User: The target is an ASCH domain-containing protein: MPQFNFKKQFAPAVESGKKRQTIRAKRKDGRNPHVGDTLYLFVGLRTKGCRRLGEAICKEVHQITIDYTGINVDGEWLLTVAKNELARADGFNDYYEMKDFFRKEHGLPFEGLLYKW
The starting antibody Fv, numbered sequentially along each chain: VH: DVQLQESGPSLVKPSQTLSLTCSVTGDFDDDDAWSWIRKFPGNRLEYMGYVYDDGITRYNPSLKSRISITRDTSKNQYYLDLNSVTTEDTATYYCANLGGRYWGQGTLVTVSA VL: DIVLTQSPATLSVTPGNSVSLSCRASQSIVSYLHWYQQKSHESPRLLIKAASRRLSGIPSRFSGSGSGTDFTLSINSVETEDFGMYFCQQVKQQIPTFGGGTKLEIK

The predicted pose of the binder on its target:
Amino acid sequence: MPQFNFKKQFAPAVESGKKRQTIRAKRKDGRNPHVGDTLYLFVGLRTKGCRRLGEAICKEVHQITIDYTGINVDGEWLLTVAKNELARADGFNDYYEMKDFFRKEHGLPFEGLLYKW
Amino acid sequence: DVQLQESGPSLVKPSQTLSLTCSVTGDFDDDDAWSWIRKFPGNRLEYMGYVYDDGITRYNPSLKSRISITRDTSKNQYYLDLNSVTTEDTATYYCANLGGRYWGQGTLVTVSA
Amino acid sequence: DIVLTQSPATLSVTPGNSVSLSCRASQSIVSYLHWYQQKSHESPRLLIKAASRRLSGIPSRFSGSGSGTDFTLSINSVETEDFGMYFCQQVKQQIPTFGGGTKLEIK
């Protein structure tokens, strides 16, 4: 059962339905969620403060790369407007904030999957 | 649906500039980008470059000194200019959207004295 | 430059049989690989994007697999309309490159 843990800063937007996407590294075992899977959404997963934010059906799965030059989604390097729209949909103010977050949390380039529900 | 059509000369002399037009009809996506790809005799495909609707371009480094891709969004037209052509530029030229879902029919351009 | 090597160059098959077409990249392209079909006198047709995502309207007998450097296009129960050229394309770099193609022909 796919479980996604969110940082506290994103939890209100996930719970309200304003944030309907997440970007994750691929699993080492290759058992990544697919379109049609139920996604279970949490904050504080594996802590005493664990709280369920909701569940949703995975509608889309895309390959994504975030690097110093931009964002590639499914082989398309995004235009500035599209980068900022993706960043805002992911819970950031703009692309710069999102890039800085991924650089700090994962390092760049970041390779992963974009899930939308 | 989106439809693409290439137009321009079928014969160009060496050292001249090859100029082609891609006309786009149907639902235009403001977030898309438009590409030129060519197919040489012998079935080798080469991606030449593309232009976003805001005018930002990306070019194949092998062509960067000779290629220009531009747009006129009011006419839904995209242009290829390839300078200083040689017989090695003889190919079928296609326009396509960046994602590769929509292609023109292709136009054969022969470079010959 | 990322080089894509397709094999075999020509693949002869009797309709009804299944085939697999190989594309190998000179360095990892993650899953940033597209598959195209091009029949005689036609433009390329995108079949599979991102290694495994079949486009709407593409028959289910086409499937793609692989990641990193080794990719496969599979056609289960080849039909007569499937004969033609098949190209892979890497889209990891800002300027894509194509493989040399595999010709699928009737045996």
């Amino acid at each position: 059962m796919p479980q996604f843990n969110f940082k506290k800063q994103f939890a209100p937007a996930v719970e309200s339905g304003k944030k309907r996407q997440t970007i994750r590294a691929k699993r080492k075992d290759g058992r990544n969620p697919h379109v049609g899977d139920t996604l279970y959404l949490f904050v504080g997963l594996r802590t005493k403060g664990c709280r369920r934010l909701g569940e949703a059906i995975c509608k889309e799965v895309h390959q994504i790369t975030i690097d110093y030059t931009g964002i590639n989604v499914d082989g398309e390097w995004l235009l500035t407007v599209a980068k900022n729209e993706l960043a805002r949909a992911d819970g950031f103010n703009d692309y710069y904030e999102m890039k800085d977050f991924f650089r700090k949390e994962h390092g760049l380039p970041f390779e992963g999957l974009l899930y939308k529900w | 649906d989106v439809q693409l059509q290439e137009s321009g000369p079928s014969l160009v002399k060496p050292s001249q500039t090859l100029s082609l037009t891609c006309s786009v009809t149907g639902d235009f996506d403001d977030d898309d980008a438009w590409s030129w790809i060519r197919k040489f005799p012998g079935n080798r495909l080469e991606y030449m470059g593309y232009v976003y609707d805001d005018g930002i371009t990306r070019y194949n480094p092998s062509l960067k000194s000779r290629i220009s891709i531009t747009r006129d969004t009011s006419k839904n037209q995209y242009y290829l200019d390839l300078n200083s052509v040689t017989t090695e530029d003889t190919a079928t030229y296609y326009c396509a959207n960046l994602g590769g879902r929509y292609w023109g029919q292709g136009t054969l351009v022969t470079v010959s004295a | 430059d990322i080089v894509l090597t397709q094999s075999p160059a020509t693949l002869s098959v009797t309709p009804g049989n299944s085939v697999s077409l190989s594309c190998r990249a000179s360095q990892s392209i993650v899953s940033y690989l597209h598959w195209y079909q091009q029949k005689s006198h036609e433009s390329p047709r995108l079949l599979i994007k991102a290694a495994s995502r079949r486009l709407s309207g593409i028959p289910s007998r086409f499937s793609g697999s692989g990641s990193g450097t080794d990719f496969t296009l599979s056609i289960n129960s080849v039909e007569t309309e499937d004969f033609g050229m098949y190209f892979c394309q890497q889209v990891k770099q800002q300027i894509p490159t194509f493989g040399g193609g595999t010709k699928l022909e009737i045996k």

Expert: All structures and binding outcomes here are computed, with nothing measured in an assay.

User: Does light-chain R to F at position 53 reduce affinity?

Expert: Yes, predicted affinity falls sharply. Arginine forms a salt bridge with target D74 and hydrogen-bonds to target H62 and the V61 backbone. Phenylalanine can do neither, which may explain why no reliable pose emerges.

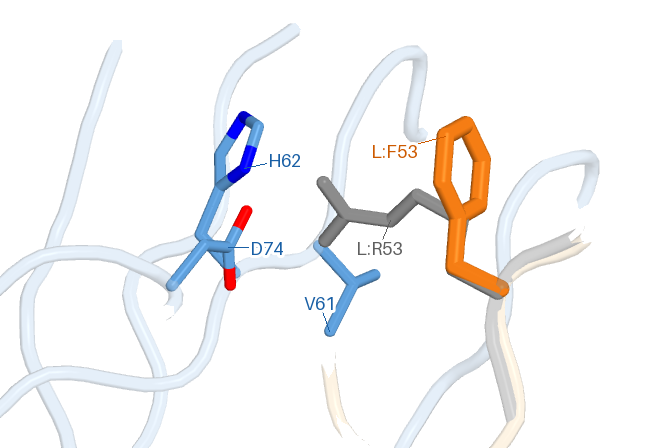
Light-chain R to F at position 53, overlaid on the reference pose: old side chain gray, new orange, and target V61, H62 and D74 blue. Dashes in these pictures mark polar contacts in a single prediction; a bond that most other predictions lack is treated as absent in the text.

User: Is binding preserved with light-chain Y to E at position 32?

Expert: No, predicted binding is greatly reduced, and the pose is uncertain. Tyrosine lies against target Q63, T65, N72, D74 and G75, hydrogen-bonding to T65 and N72. Glutamate probably loses that broad packing and repels D74.

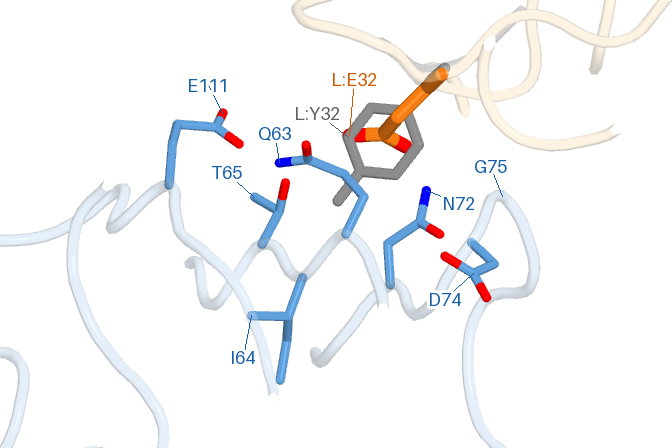
Light-chain Y to E at position 32, overlaid near target Q63, T65 and D74.

User: Would skipping heavy-chain L to F at position 98 with light-chain Y to I at position 32 mean missing a better binder?

Expert: No, modelled binding declines steeply, with no dependable pose. Heavy-chain L98 only grazes target W77, so the lost tyrosine ring is the likelier cause, though neither mutation is isolated.

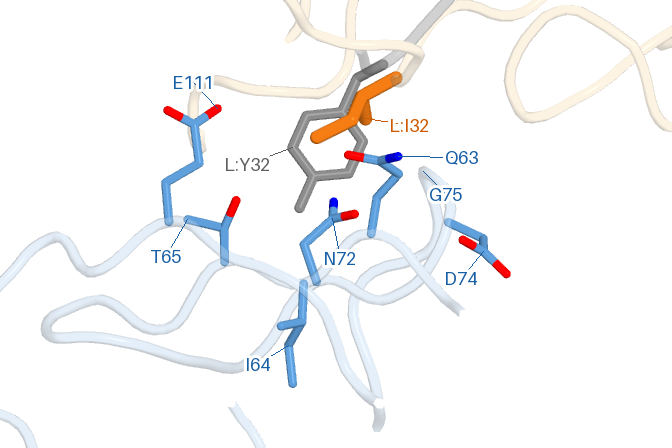
Light-chain Y to I at position 32, with target Q63, T65 and N72.

User: Would heavy-chain Y to D at position 52 with light-chain Y to W at position 32 be a step backward?

Expert: Yes, predicted binding is far worse, and placement is uncertain. Heavy-chain Y52 touches target L79 and hydrogen-bonds to the W77 backbone. Aspartate may forfeit those contacts, or tryptophan may be too bulky for its site.

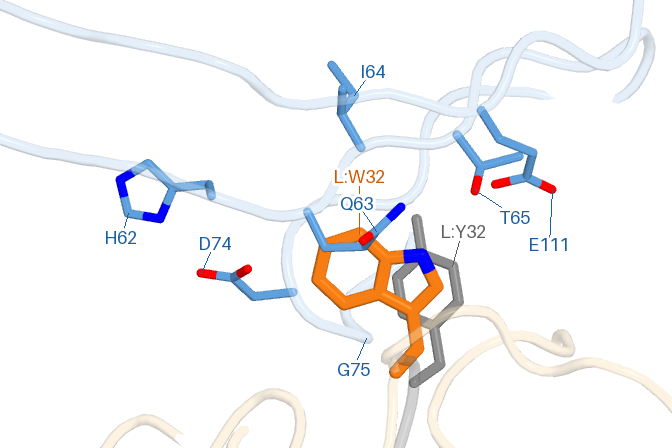
Light-chain Y to W at position 32, overlaid near target Q63, T65 and D74.

User: Does light-chain S to L at position 31 lower affinity?

Expert: Yes, computed affinity decreases. Serine hydrogen-bonds to target K26, while the leucine design has no trustworthy pose. A greasy side chain may suit these polar surroundings poorly.

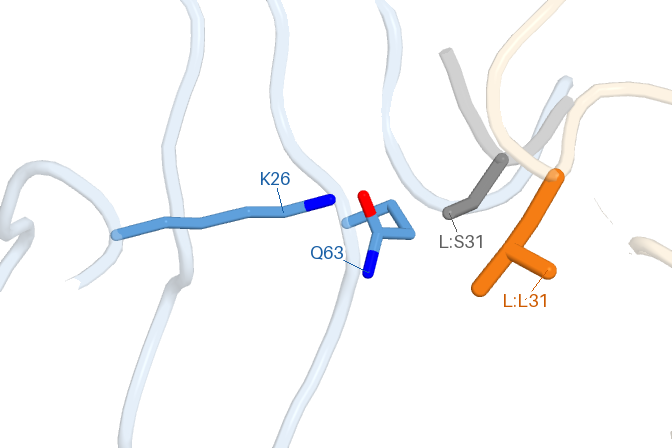
Light-chain S to L at position 31, with target K26 and Q63.

User: Does binding survive heavy-chain D to H at position 31?

Expert: Yes, predicted binding is essentially preserved. Histidine removes a negative charge near target E85 and touches helical V81. Hydrogen bonds appear to target T69 and T80, while one to W77 disappears. These shifts may cancel out, and the starting design remains the reference.

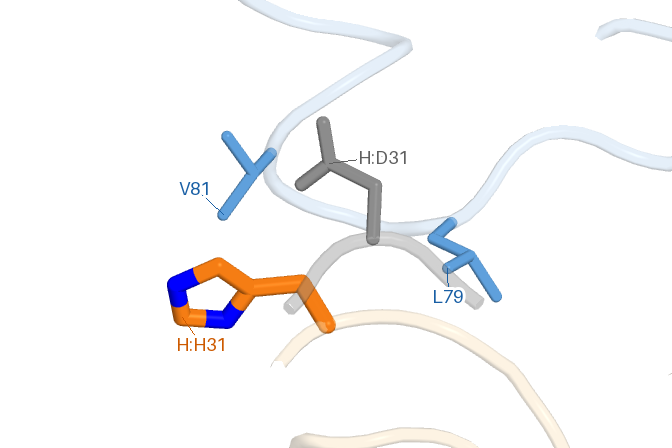
Heavy-chain D to H at position 31, overlaid on the new pose with target L79 and V81.

User: If I drop light-chain K to I at position 92, do I miss a better binder?

Expert: No, expected binding declines severely, leaving no clear pose. Lysine hydrogen-bonds to target W77 through its own backbone, which isoleucine also has, so the contacts don't explain the loss.

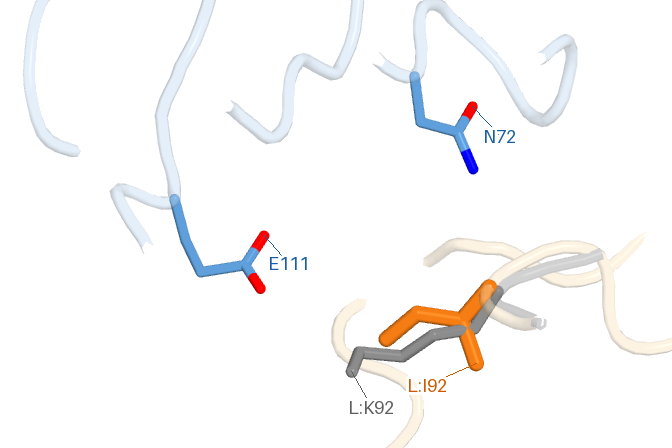
Light-chain K to I at position 92, overlaid near target N72 and E111.

User: Would light-chain Y to Q at position 32 plus Q to Y at position 94 be a setback?

Expert: Yes, modelled binding worsens greatly, without a settled pose. The design removes the ring at 32 and replaces a glutamine resting on target W77. Either could contribute.

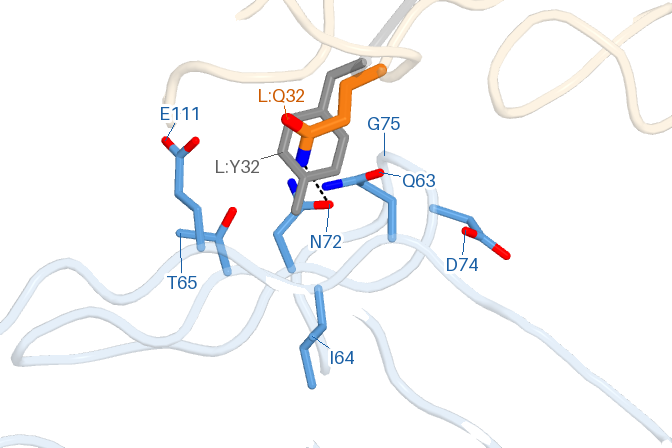
Light-chain Y to Q at position 32, with target Q63, N72 and D74.

User: Does light-chain S to N at position 31 reduce affinity?

Expert: No, predicted affinity increases, making this the reference. Asparagine trades serine's bond to target K26 for packing against Q63, suggesting that a slightly longer polar group fits. Elsewhere, light-chain Q94 gains a hydrogen bond to target T69, and heavy-chain Y52 loses its bond to target W77.

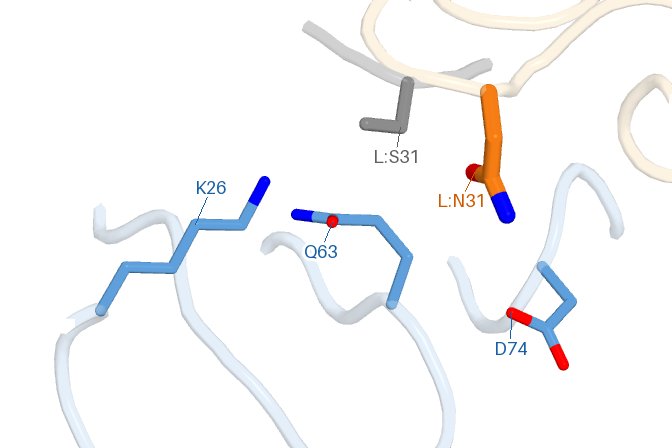
Light-chain S to N at position 31, with target K26, Q63 and D74.

User: Is binding preserved with light-chain Y to G at position 32?

Expert: No, computed binding is much weaker, and the pose is unresolved. Glycine has no side chain to replace tyrosine's packing or its bonds to target T65, and may also loosen the loop.

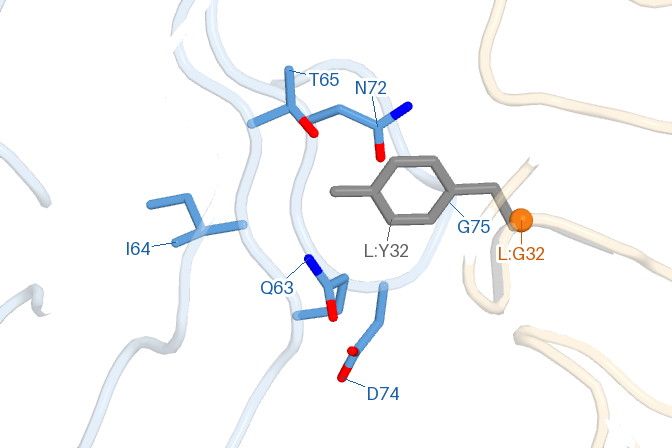
Light-chain Y to G at position 32, overlaid near target T65, N72 and G75.

User: Would dropping light-chain Q to R at position 94 mean missing a better binder?

Expert: Yes, it is predicted to bind better and becomes the reference. Like glutamine, arginine hydrogen-bonds to target T69 and rests on W77, but its positive charge adds a salt bridge to target D67. That may help, as may rearranged heavy-chain contacts along target L78 to T80.

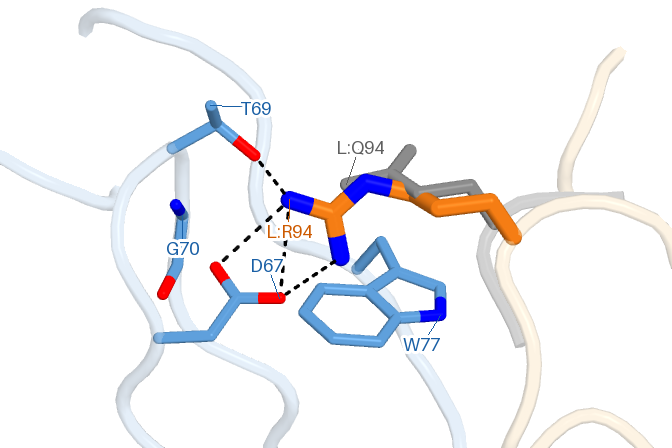
Light-chain Q to R at position 94, with target D67, T69 and W77.

User: Would light-chain Y to L at position 32 be a step backward?

Expert: Yes, a large one in predicted binding, with no convincing pose. Hydrophobicity alone seems insufficient: branched leucine probably cannot cover target Q63, N72, D74 and G75 as a flat ring does.

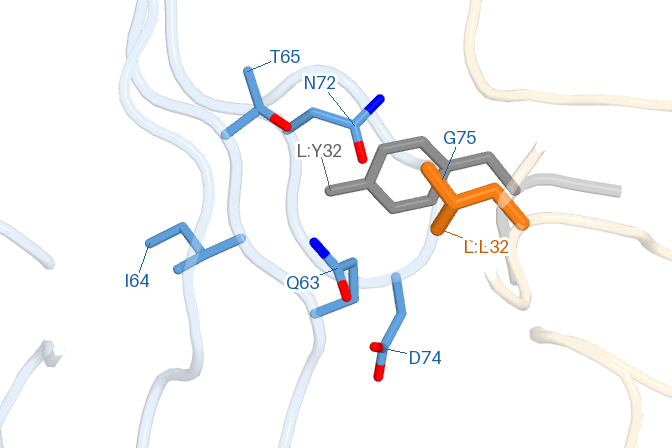
Light-chain Y to L at position 32, with target Q63, N72 and G75.

User: Does heavy-chain R to V at position 58 with light-chain Y to I at position 32 weaken affinity?

Expert: Yes, modelled affinity drops sharply, and the binder cannot be placed reliably. Arginine's hydrogen bond to target T69 and tyrosine's ring go together, so their costs cannot be separated.

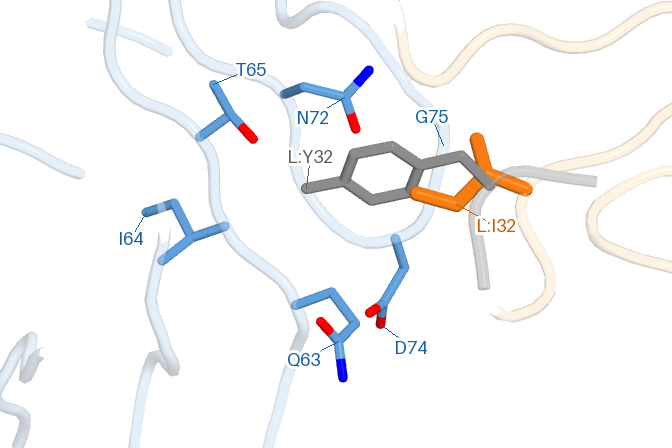
Light-chain Y to I at position 32, with target T65, D74 and G75.

User: Does binding hold with light-chain V to T at position 91?

Expert: It is predicted to hold and improve, so this becomes the reference. Threonine keeps valine's backbone bond to target N72 and packing against G75. It adds hydrogen bonds to the G75 backbone and, through its own backbone, to target W77. A hydroxyl on a similar shape probably suits this loop.

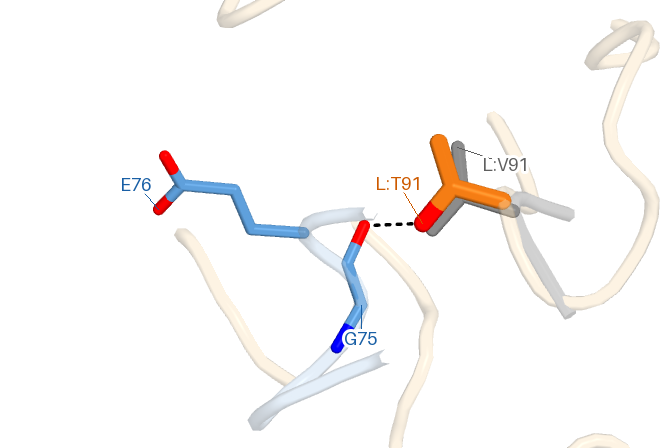
Light-chain V to T at position 91, with target G75 and E76.

User: Would omitting light-chain V to L at position 30 plus Y to F at position 32 cost me a better binder?

Expert: Yes, predicted binding improves, and this becomes the reference. Leucine touches target E111, where valine touches Q63. Phenylalanine keeps the ring packing without tyrosine's hydrogen bonds to target T65, suggesting those are dispensable. Light-chain R94 exchanges its salt bridge for more contact with target T69. Neither mutation can take sole credit.

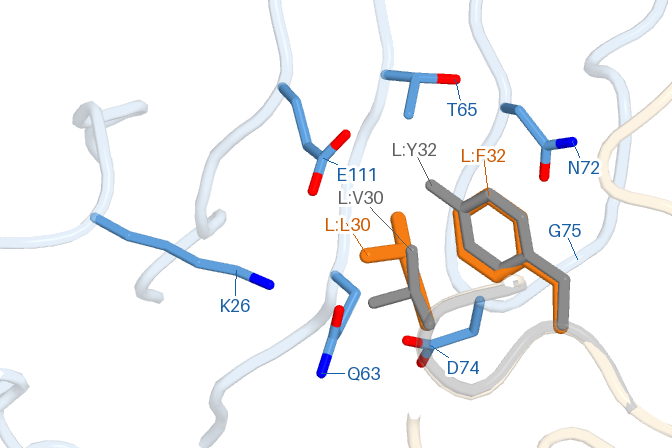
Light-chain V to L at position 30 and Y to F at position 32, with target Q63, T65 and E111.

User: Would heavy-chain G to N at position 99 set the binder back?

Expert: No, predicted binding roughly stands still, and the reference stays. Glycine makes no steady contact, and asparagine only brushes target E76. Light-chain K49 gains a salt bridge to that glutamate, without evident benefit.

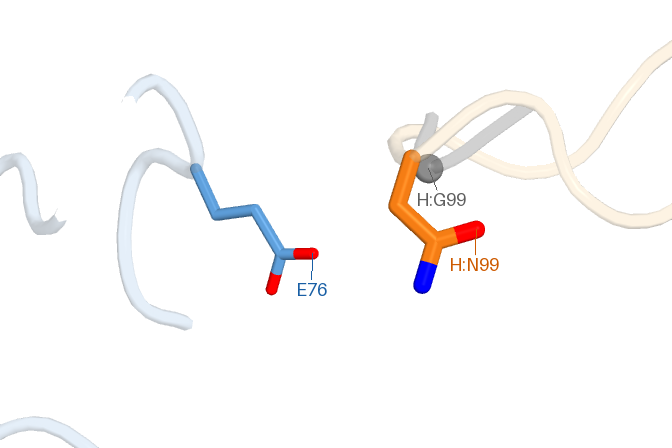
Heavy-chain G to N at position 99, with target E76.

User: Which design is best overall?

Expert: The one carrying light-chain L30, N31, F32, T91 and R94, predicted to bind far better than the start, with a confidently modelled interface: VH: DVQLQESGPSLVKPSQTLSLTCSVTGDFDDDDAWSWIRKFPGNRLEYMGYVYDDGITRYNPSLKSRISITRDTSKNQYYLDLNSVTTEDTATYYCANLGGRYWGQGTLVTVSA VL: DIVLTQSPATLSVTPGNSVSLSCRASQSILNFLHWYQQKSHESPRLLIKAASRRLSGIPSRFSGSGSGTDFTLSINSVETEDFGMYFCQQTKQRIPTFGGGTKLEIK

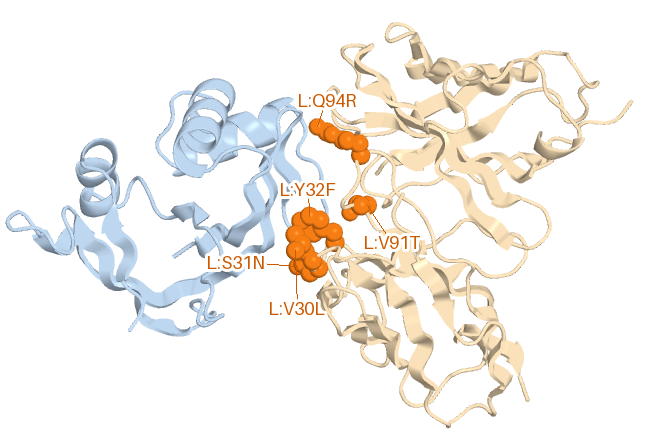
The final complex, with target pale blue, binder pale orange and mutated side chains as orange spheres.

User: What does this target want from a binder?

Expert: The predictions favor an interface led by the light chain, with a phenylalanine or tyrosine ring at 32 covering target strand residues Q63, T65 and N72 and loop residues D74 and G75. Nearby light-chain positions favor polar groups: asparagine at 31, which bonds to target D74 in the final design, threonine at 91 against target G75, and arginine at 94 reaching target T69 and W77. Light-chain L30 fits, though its own contribution is unknown, and heavy-chain Y52 covers target L79.

They also favor keeping light-chain R53 and K92, and avoiding leucine at light-chain 31 and nonaromatic residues at light-chain 32.